Variants of an antibody Fv against a protein adenylyltransferase

Target, a protein adenylyltransferase: MNDRIEIAKKFAKTIKSDDIKLIMLFGSVARGEDTEESDIDILIVSPNADDLRYKINRIAVDIILEKDEVISPHLMTEEHFNKTKNNPFLTNVLNEGVVIG

Starting heavy and light chains, each numbered sequentially: VH: QVQLVQSGAEVKKPGASVKVSCKASGYTSNKNSINWMRQAPGQGLEWMGWIIHFLDWETYADKFQGRVTFTLDTSISTAYMELSRLRSDDTAVYYCARSLLKKRRGAPEKWGQGTLVTVSS VL: DVVMTQSPLSLPVTLGQPASISCRSSQSLLGDFGNNKLHWYLQKPGQSPQLLIYLASNRAWGVPDRFSGSGSGTDFTLKISRVEAEDVGVYYCMQSLHWPVTFGQGTKLEIK

Predicted complex (target, then binder):
Amino acid sequence: MNDRIEIAKKFAKTIKSDDIKLIMLFGSVARGEDTEESDIDILIVSPNADDLRYKINRIAVDIILEKDEVISPHLMTEEHFNKTKNNPFLTNVLNEGVVIG
Amino acid sequence: QVQLVQSGAEVKKPGASVKVSCKASGYTSNKNSINWMRQAPGQGLEWMGWIIHFLDWETYADKFQGRVTFTLDTSISTAYMELSRLRSDDTAVYYCARSLLKKRRGAPEKWGQGTLVTVSS
Amino acid sequence: DVVMTQSPLSLPVTLGQPASISCRSSQSLLGDFGNNKLHWYLQKPGQSPQLLIYLASNRAWGVPDRFSGSGSGTDFTLKISRVEAEDVGVYYCMQSLHWPVTFGQGTKLEIK
Repeated sequence: MNDRIEIAKKFAKTIKSDDIKLIMLFGSVARGEDTEESDIDILIVSPNADDLRYKINRIAVDIILEKDEVISPHLMTEEHFNKTKNNPFLTNVLNEGVVIG
Repeated sequence: QVQLVQSGAEVKKPGASVKVSCKASGYTSNKNSINWMRQAPGQGLEWMGWIIHFLDWETYADKFQGRVTFTLDTSISTAYMELSRLRSDDTAVYYCARSLLKKRRGAPEKWGQGTLVTVSS
Repeated sequence: DVVMTQSPLSLPVTLGQPASISCRSSQSLLGDFGNNKLHWYLQKPGQSPQLLIYLASNRAWGVPDRFSGSGSGTDFTLKISRVEAEDVGVYYCMQSLHWPVTFGQGTKLEIK
């Protein structure tokens, strides 16, 4: 089992709340192409994304300190997500990503 | 080769503020942290906190909360530590140090040369 | 805060002889994936601290192999197999698992 996938799932479980509509692992870890230098890229969609940024970033820092892995959180409002889902970034995320929460 | 070069020594009066700069040269990733430590004369090392730019995250040790601010100007690769309402027991050498968040597992590995701040009445 | 206690605080050593420095933490430094978040630094006279050992037992780049680290949980040891004149200075342990980051009080190594 890839330890980074388990870290991503633990992160998703820790941040999960009624305010979060989607948590998706993407990037090289999701593609199985990660290297030693790879981050764990996670998309987080919430109507209150700006309000959640501090909490999410704190948990990301805790994971850096405890597990020596870098979570790269990508927070997005639900409105922004729906407005831009056909743009190159989200097209790639939705094609390769894995829903984890 | 990453090197951290700090600003020069400063002499301040109690109640003033000091701003120490820490310029990185060489390749710098945004996936690191800049730590700030200090060392009073003849004393050990004390961690003041850190800044992780890509997470917009600064953490200050409780002792310094409310008096210290860390900032980073990425356009010139320079971190800053500002300490306000200085007291004579703030006299110390102040160090910046970089941690590569992946490889050294958060341990500061590259240290600046130190900046002596003297607070005297 | 996690208290880091070094022993001894003063360490006079004869050139060429081994030296050993103990570091004890008030809480376990063992992280979830089996890494102990304990690091060793040397501050030579008039210099900034330099990283010697990270994650309890890994030598930093350019550190001679006469330096070694061991230990787990709360008890850690730095060893120098044969002390050289350039090893003079103050050695610090540091933990990076618990908030805030804390240092030991330092061990001053001197040649007697």

All structures and outcomes described here are model predictions that have not been verified by experiment.

1. The first mutant changes heavy-chain arginine 105 to tyrosine. The arginine lies against target Asp68 and forms a salt bridge with it. Predicted affinity falls, and the starting sequence remains the working design. The model cannot place this mutant reliably, so loss of the charge pair is only a plausible cause.

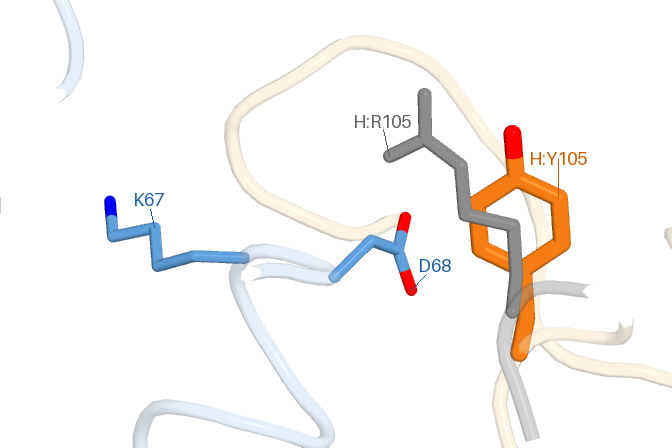
Heavy-chain arginine 105 (gray) to tyrosine (orange), with target Lys67 and Asp68 (blue). Here and below, any dashes link polar atoms that lie close in one sampled model; only those that persist from model to model count as bonds in the text.

2. This mutant changes heavy-chain isoleucine 52 to tryptophan and light-chain phenylalanine 33 to glutamate. The old residues touch target Val61 and Lys67, respectively. The pair is predicted to be harmful and is dropped. No dependable structure emerges, and neither change can be blamed individually.

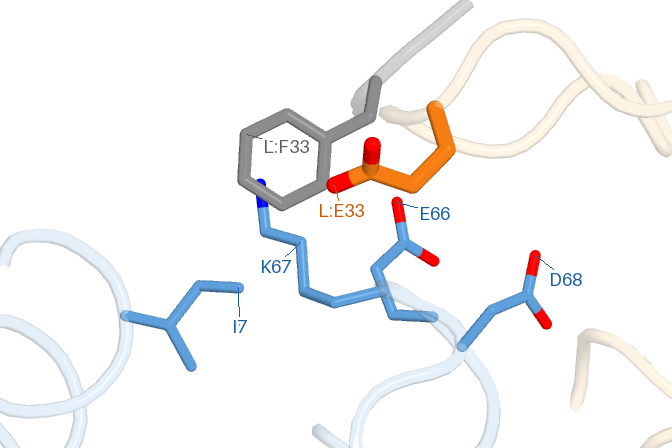
Light-chain phenylalanine 33 to glutamate, with target Ile7, Glu66, Lys67 and Asp68.

3. The next change is light-chain phenylalanine 33 to methionine, where the ring rests on target Lys67. Predicted affinity rises, and Met33 enters the working design. Methionine touches the same lysine, so the contacts do not explain the gain; a flexible chain may fit the lysine's hydrocarbon stem better.

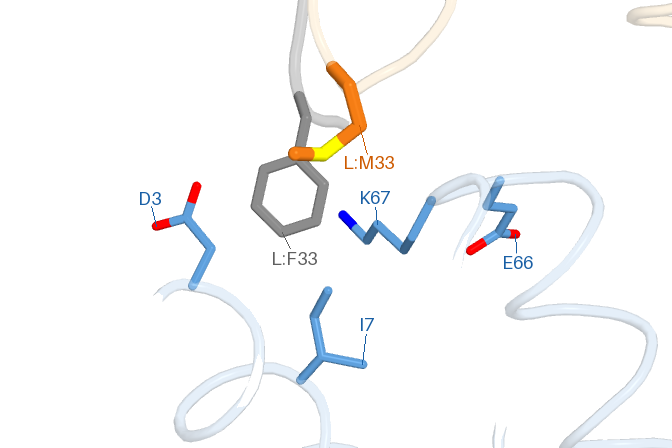
Light-chain phenylalanine 33 to methionine, with target Asp3, Ile7, Glu66 and Lys67.

4. Changing heavy-chain leucine 55 to phenylalanine replaces a residue that touches target Asn57, Ala60 and Pro73 and hydrogen-bonds to Asn57 through its backbone. By the model, the mutant is far less likely to bind, so leucine stays. Its placement is uncertain, which leaves the cause unexplained.

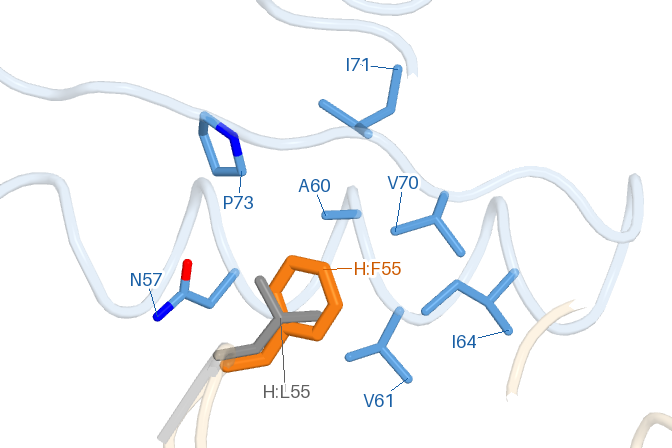
Heavy-chain leucine 55 to phenylalanine, with target residues including Asn57, Ala60 and Pro73.

5. Here heavy-chain lysine 31 to isoleucine accompanies light-chain aspartate 32 to proline. The lysine touches target Val70 and forms a salt bridge with Asp39, while the aspartate sits near the like-charged target Glu66. Predicted affinity falls, and neither change is kept. The proline rests on Glu66, the isoleucine finds no steady partner, and heavy-chain Leu101 leaves target Ile64. The lost contacts may outweigh any relief of repulsion.

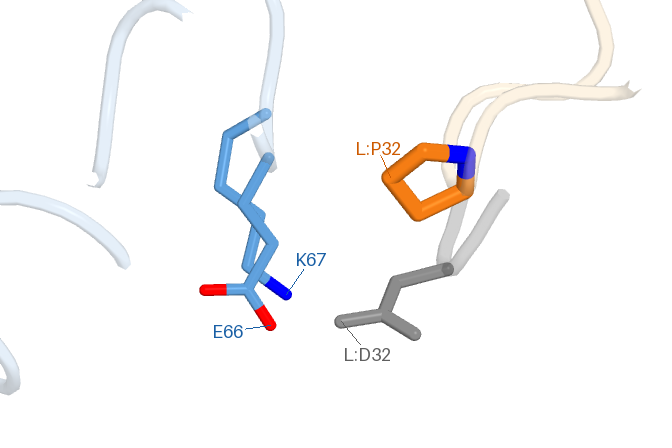
Light-chain aspartate 32 to proline, with target Glu66 and Lys67.

6. This mutant changes heavy-chain leucine 55 to glutamine, at the contact with target Asn57, Ala60 and Pro73. The change is predicted to be harmful and is set aside. Glutamine hydrogen-bonds to target Ser72 instead, the backbone bond to Asn57 disappears, and neighboring contacts shift. A polar amide probably suits the largely nonpolar patch less well.

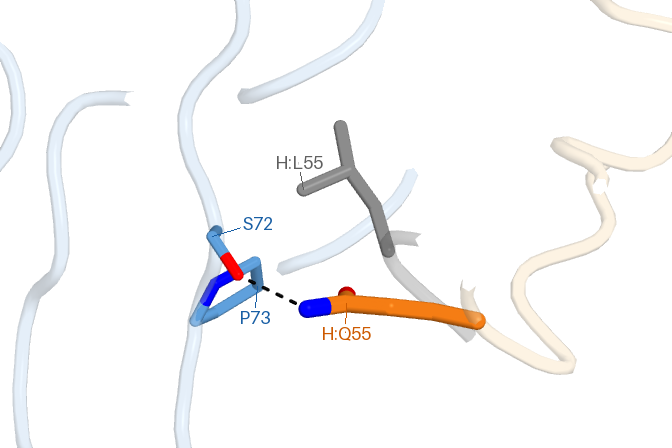
Heavy-chain leucine 55 to glutamine, with the old binder overlaid on the new pose beside target Ser72 and Pro73.

7. Changing heavy-chain arginine 105 to histidine replaces a salt-bridge partner of target Asp68. The model rates this mutant less likely to bind, and arginine stays. Histidine makes no consistent target contact here, perhaps because it is shorter and mostly uncharged.

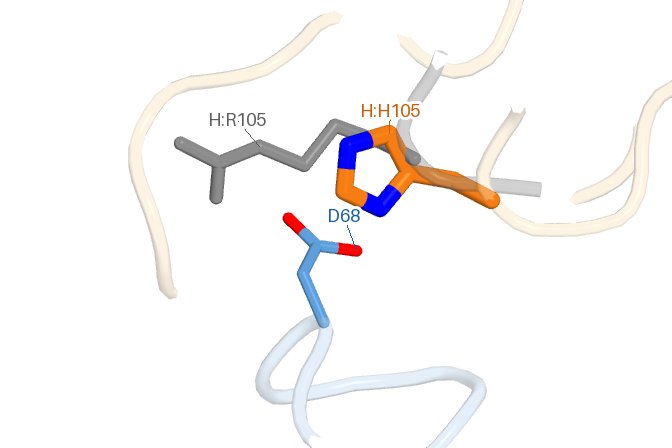
Heavy-chain arginine 105 to histidine, with target Asp68.

8. Two heavy-chain changes come together, leucine 55 to phenylalanine and lysine 102 to proline. The leucine touches target Asn57, Ala60 and Pro73; the lysine touches target Glu37 and Val70, pairs with Glu69 and lies near the like-charged Arg4. Predicted affinity falls sharply, and both are discarded. No reliable pose results. Phenylalanine alone carries a large penalty in mutant 4, so the proline's share is unknown.

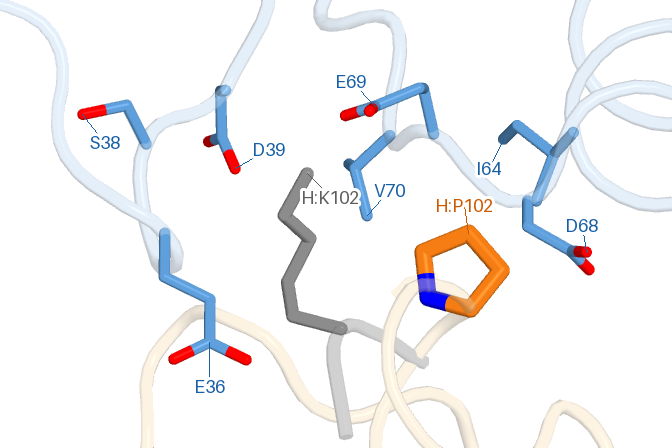
Heavy-chain lysine 102 to proline, with target residues including Asp39, Glu69 and Val70.

9. This mutant changes heavy-chain tryptophan 57 to aspartate and heavy-chain lysine 103 to asparagine. The tryptophan covers target Tyr54, Arg58 and Val61, and the lysine forms a salt bridge with target Glu37. The combination is predicted to be harmful and is not kept. Aspartate pairs with Arg58 but loses Tyr54, asparagine only grazes target Glu36, and light-chain Met33 leaves target Lys67. The new salt bridge apparently cannot offset these losses.

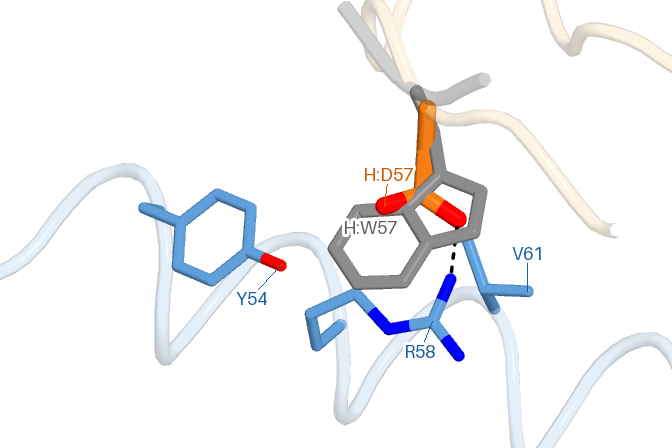
Heavy-chain tryptophan 57 to aspartate, with target Tyr54, Arg58 and Val61.

10. The change is heavy-chain leucine 55 to tyrosine, again at target Asn57, Ala60 and Pro73. It is predicted to be harmless but offers no clear gain, so the working design keeps leucine. Tyrosine trades Pro73 for target Val61 and Ile64 and hydrogen-bonds to the backbone of Ile71. That bond may explain why it is tolerated when the similarly sized phenylalanine, which lacks the hydroxyl, is not.

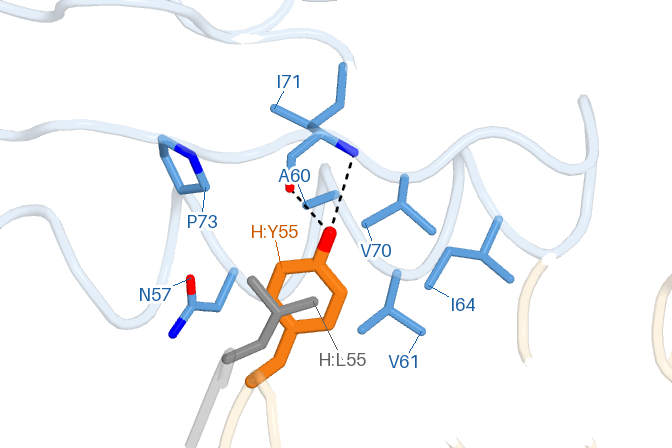
Heavy-chain leucine 55 to tyrosine, with target residues including Asn57, Val61, Ile64 and Ile71.

11. Heavy-chain phenylalanine 54 to leucine is combined with heavy-chain tryptophan 57 to methionine. The phenylalanine rests on target Val70, and the tryptophan on target Tyr54, Arg58 and Val61. Predicted affinity falls, and the pair is dropped. Methionine keeps the tryptophan's partners and adds target Asn57, but leucine only brushes Val70 and Ile71, and heavy-chain Lys31 loses Val70. Poorer coverage of that valine is a possible cause, though neither change is tested alone.

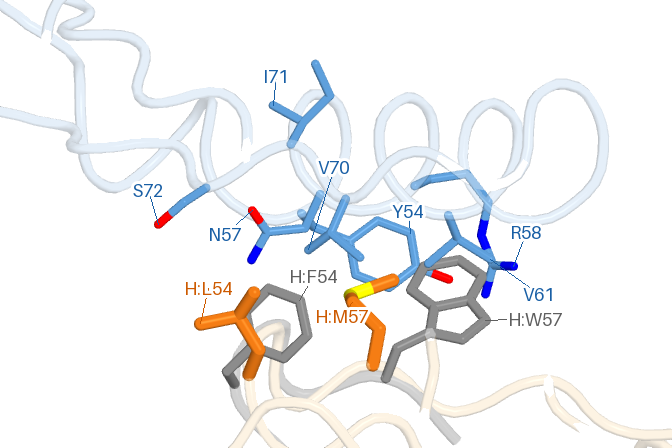
Heavy-chain tryptophan 57 to methionine and phenylalanine 54 to leucine, with target residues including Tyr54, Arg58, Val61 and Val70.

12. This mutant changes heavy-chain tryptophan 57 to isoleucine and light-chain tryptophan 99 to phenylalanine. The former tryptophan touches target Tyr54, Arg58 and Val61, the latter target Leu65. By the model, the mutant is more likely to bind, and both changes join the working design. Those contacts persist, isoleucine adds target Asn57, and the backbone of heavy-chain Glu58 hydrogen-bonds to target Arg58, although heavy-chain Lys31 and Leu55 lose some packing. Smaller nonpolar side chains may let the binder settle against the target helix.

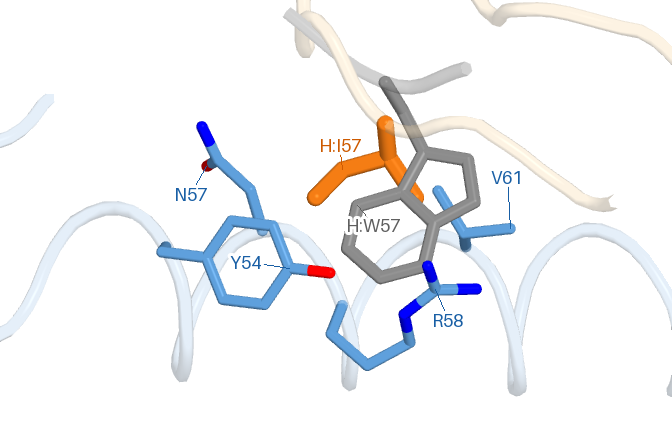
Heavy-chain tryptophan 57 to isoleucine, with target Tyr54, Asn57, Arg58 and Val61.

13. Changing light-chain phenylalanine 99 to tryptophan restores the starting residue at the contact with target Leu65. Predicted affinity is essentially unchanged, and phenylalanine stays. Either ring reaches Leu65, and the result suggests that heavy-chain Ile57 supplies most of the gain in mutant 12.

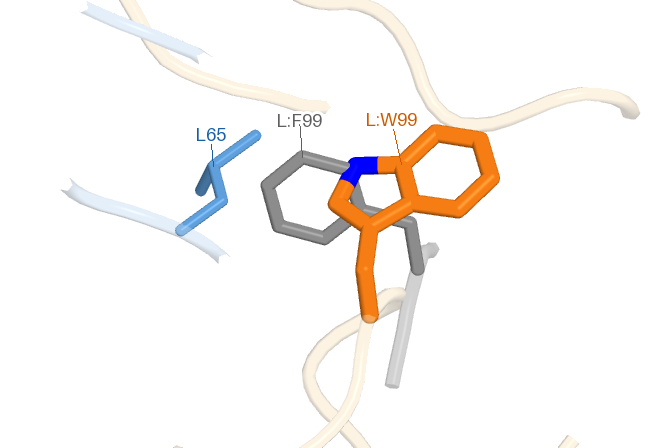
Light-chain phenylalanine 99 to tryptophan, with target Leu65.

14. The next change is heavy-chain lysine 102 to glutamine. The lysine now touches target Glu37 and Val70, hydrogen-bonds to the Glu37 backbone and forms a salt bridge with Asp39. The change is predicted to be harmless but is not adopted. Glutamine retains only the packing against Glu37. The lysine's partners vary between models, so its salt bridges may contribute little.

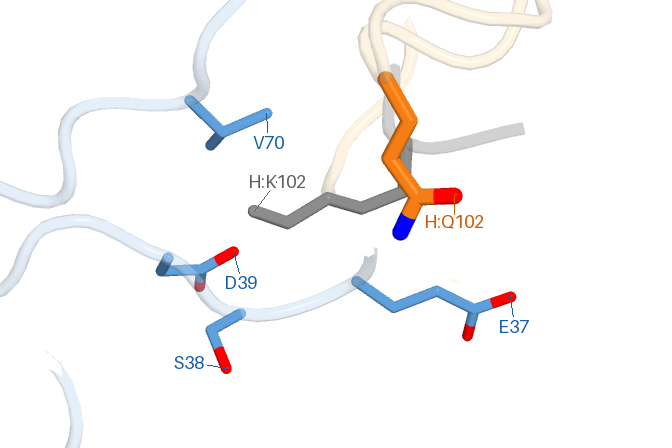
Heavy-chain lysine 102 to glutamine, with target Glu37, Ser38, Asp39 and Val70.

15. This mutant changes heavy-chain lysine 31 to asparagine and heavy-chain isoleucine 57 to aspartate. The lysine pairs with target Asp39, and the isoleucine lies against target Tyr54, Asn57, Arg58 and Val61. Predicted affinity falls steeply, and neither change is kept. Asparagine hydrogen-bonds to Asp39, while aspartate forms a salt bridge with Arg58 but loses Tyr54 and Asn57. Heavy-chain Ile52 and Glu58 also lose their contacts. As in mutant 9, charge seems a poor substitute for packing, though a second change clouds both cases.

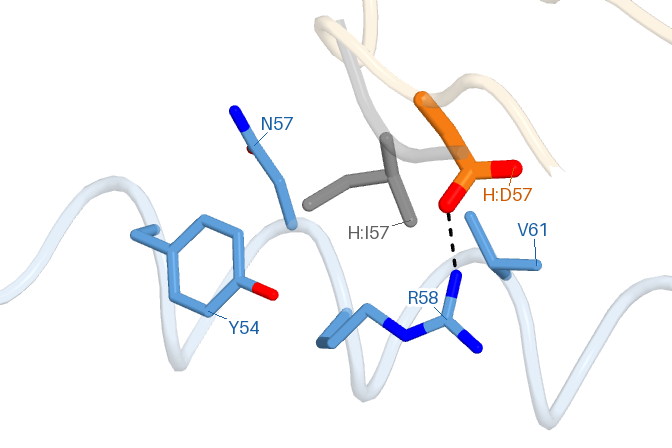
Heavy-chain isoleucine 57 to aspartate, with target Tyr54, Asn57, Arg58 and Val61.

16. Heavy-chain glutamate 58 to glutamine accompanies heavy-chain arginine 105 to histidine. The glutamate's backbone hydrogen-bonds to target Arg58, and the arginine now touches target Asp68 without a salt bridge. The model finds this mutant about as likely to bind, and the working design stands. Both contacts survive. Histidine may cost less than in mutant 7 because there is no salt bridge to lose, although compensation by glutamine cannot be excluded.

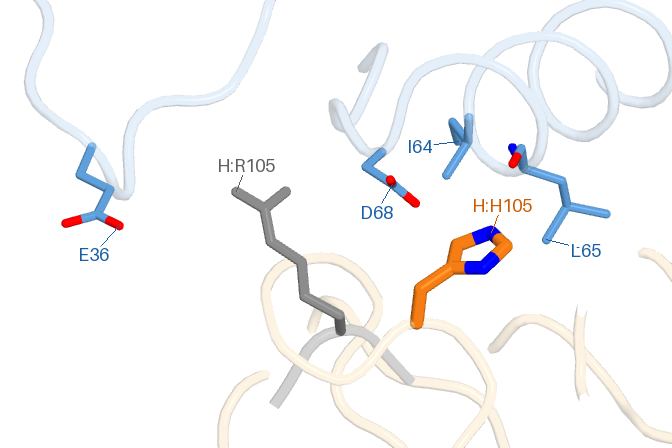
Heavy-chain arginine 105 to histidine, with target Glu36, Ile64, Leu65 and Asp68.

17. This mutant changes light-chain serine 96 to leucine. The serine has no consistent contact with the target. The change is predicted to be helpful and is carried forward. Leucine reaches target Leu65, heavy-chain Leu55 and Leu101 regain target Ala60 and Ile64, and light-chain Asp32 forms a hydrogen bond with target Glu66, backbone to backbone. Burying more of Leu65 probably steadies the surrounding interface.

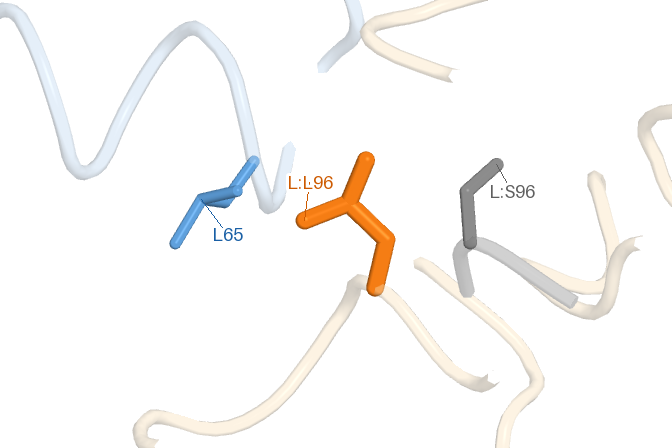
Light-chain serine 96 to leucine, with target Leu65.

The best design is mutant 17, which carries heavy-chain Ile57 and light-chain Met33, Leu96 and Phe99. By the model, it is far more likely to bind than the start, and its interface is predicted with confidence.

Final sequence: VH: QVQLVQSGAEVKKPGASVKVSCKASGYTSNKNSINWMRQAPGQGLEWMGWIIHFLDIETYADKFQGRVTFTLDTSISTAYMELSRLRSDDTAVYYCARSLLKKRRGAPEKWGQGTLVTVSS VL: DVVMTQSPLSLPVTLGQPASISCRSSQSLLGDMGNNKLHWYLQKPGQSPQLLIYLASNRAWGVPDRFSGSGSGTDFTLKISRVEAEDVGVYYCMQLLHFPVTFGQGTKLEIK

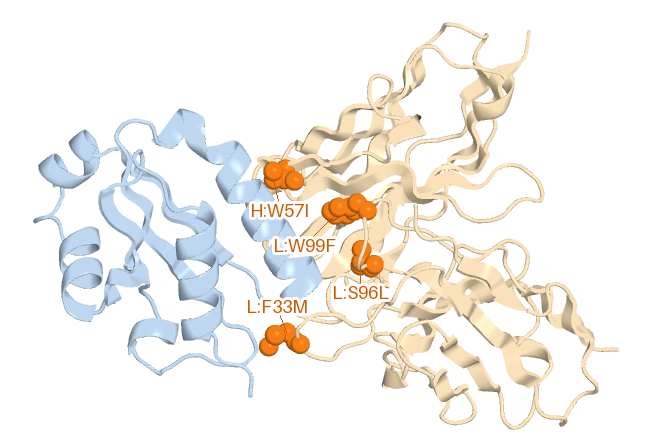
The final complex, with the target pale blue, the binder pale orange and side chains that differ from the start as orange spheres.

The predictions favor nonpolar side chains fitted along the target's helical face from Tyr54 to Lys67. The clearest preferences are isoleucine at heavy-chain 57, leucine at light-chain 96 against target Leu65, and methionine at light-chain 33 against target Lys67. Heavy-chain 55 accepts leucine or tyrosine, and light-chain 99 accepts phenylalanine or tryptophan. Heavy-chain Trp50, Ile52 and Leu101 complete this surface, and heavy-chain Phe54 covers target Val70 in the adjoining loop.

Around this core, the model pairs heavy-chain Lys31 with target Asp39 and light-chain Lys37 with target Asp68. Arginine is the safest choice tested at heavy-chain 105, while heavy-chain 102 tolerates glutamine. The predictions disfavor phenylalanine or glutamine at heavy-chain 55 and tyrosine at heavy-chain 105. Less certainly, because the evidence comes from paired changes, they argue against aspartate at heavy-chain 57, a smaller residue at heavy-chain 54 and removal of heavy-chain Lys31.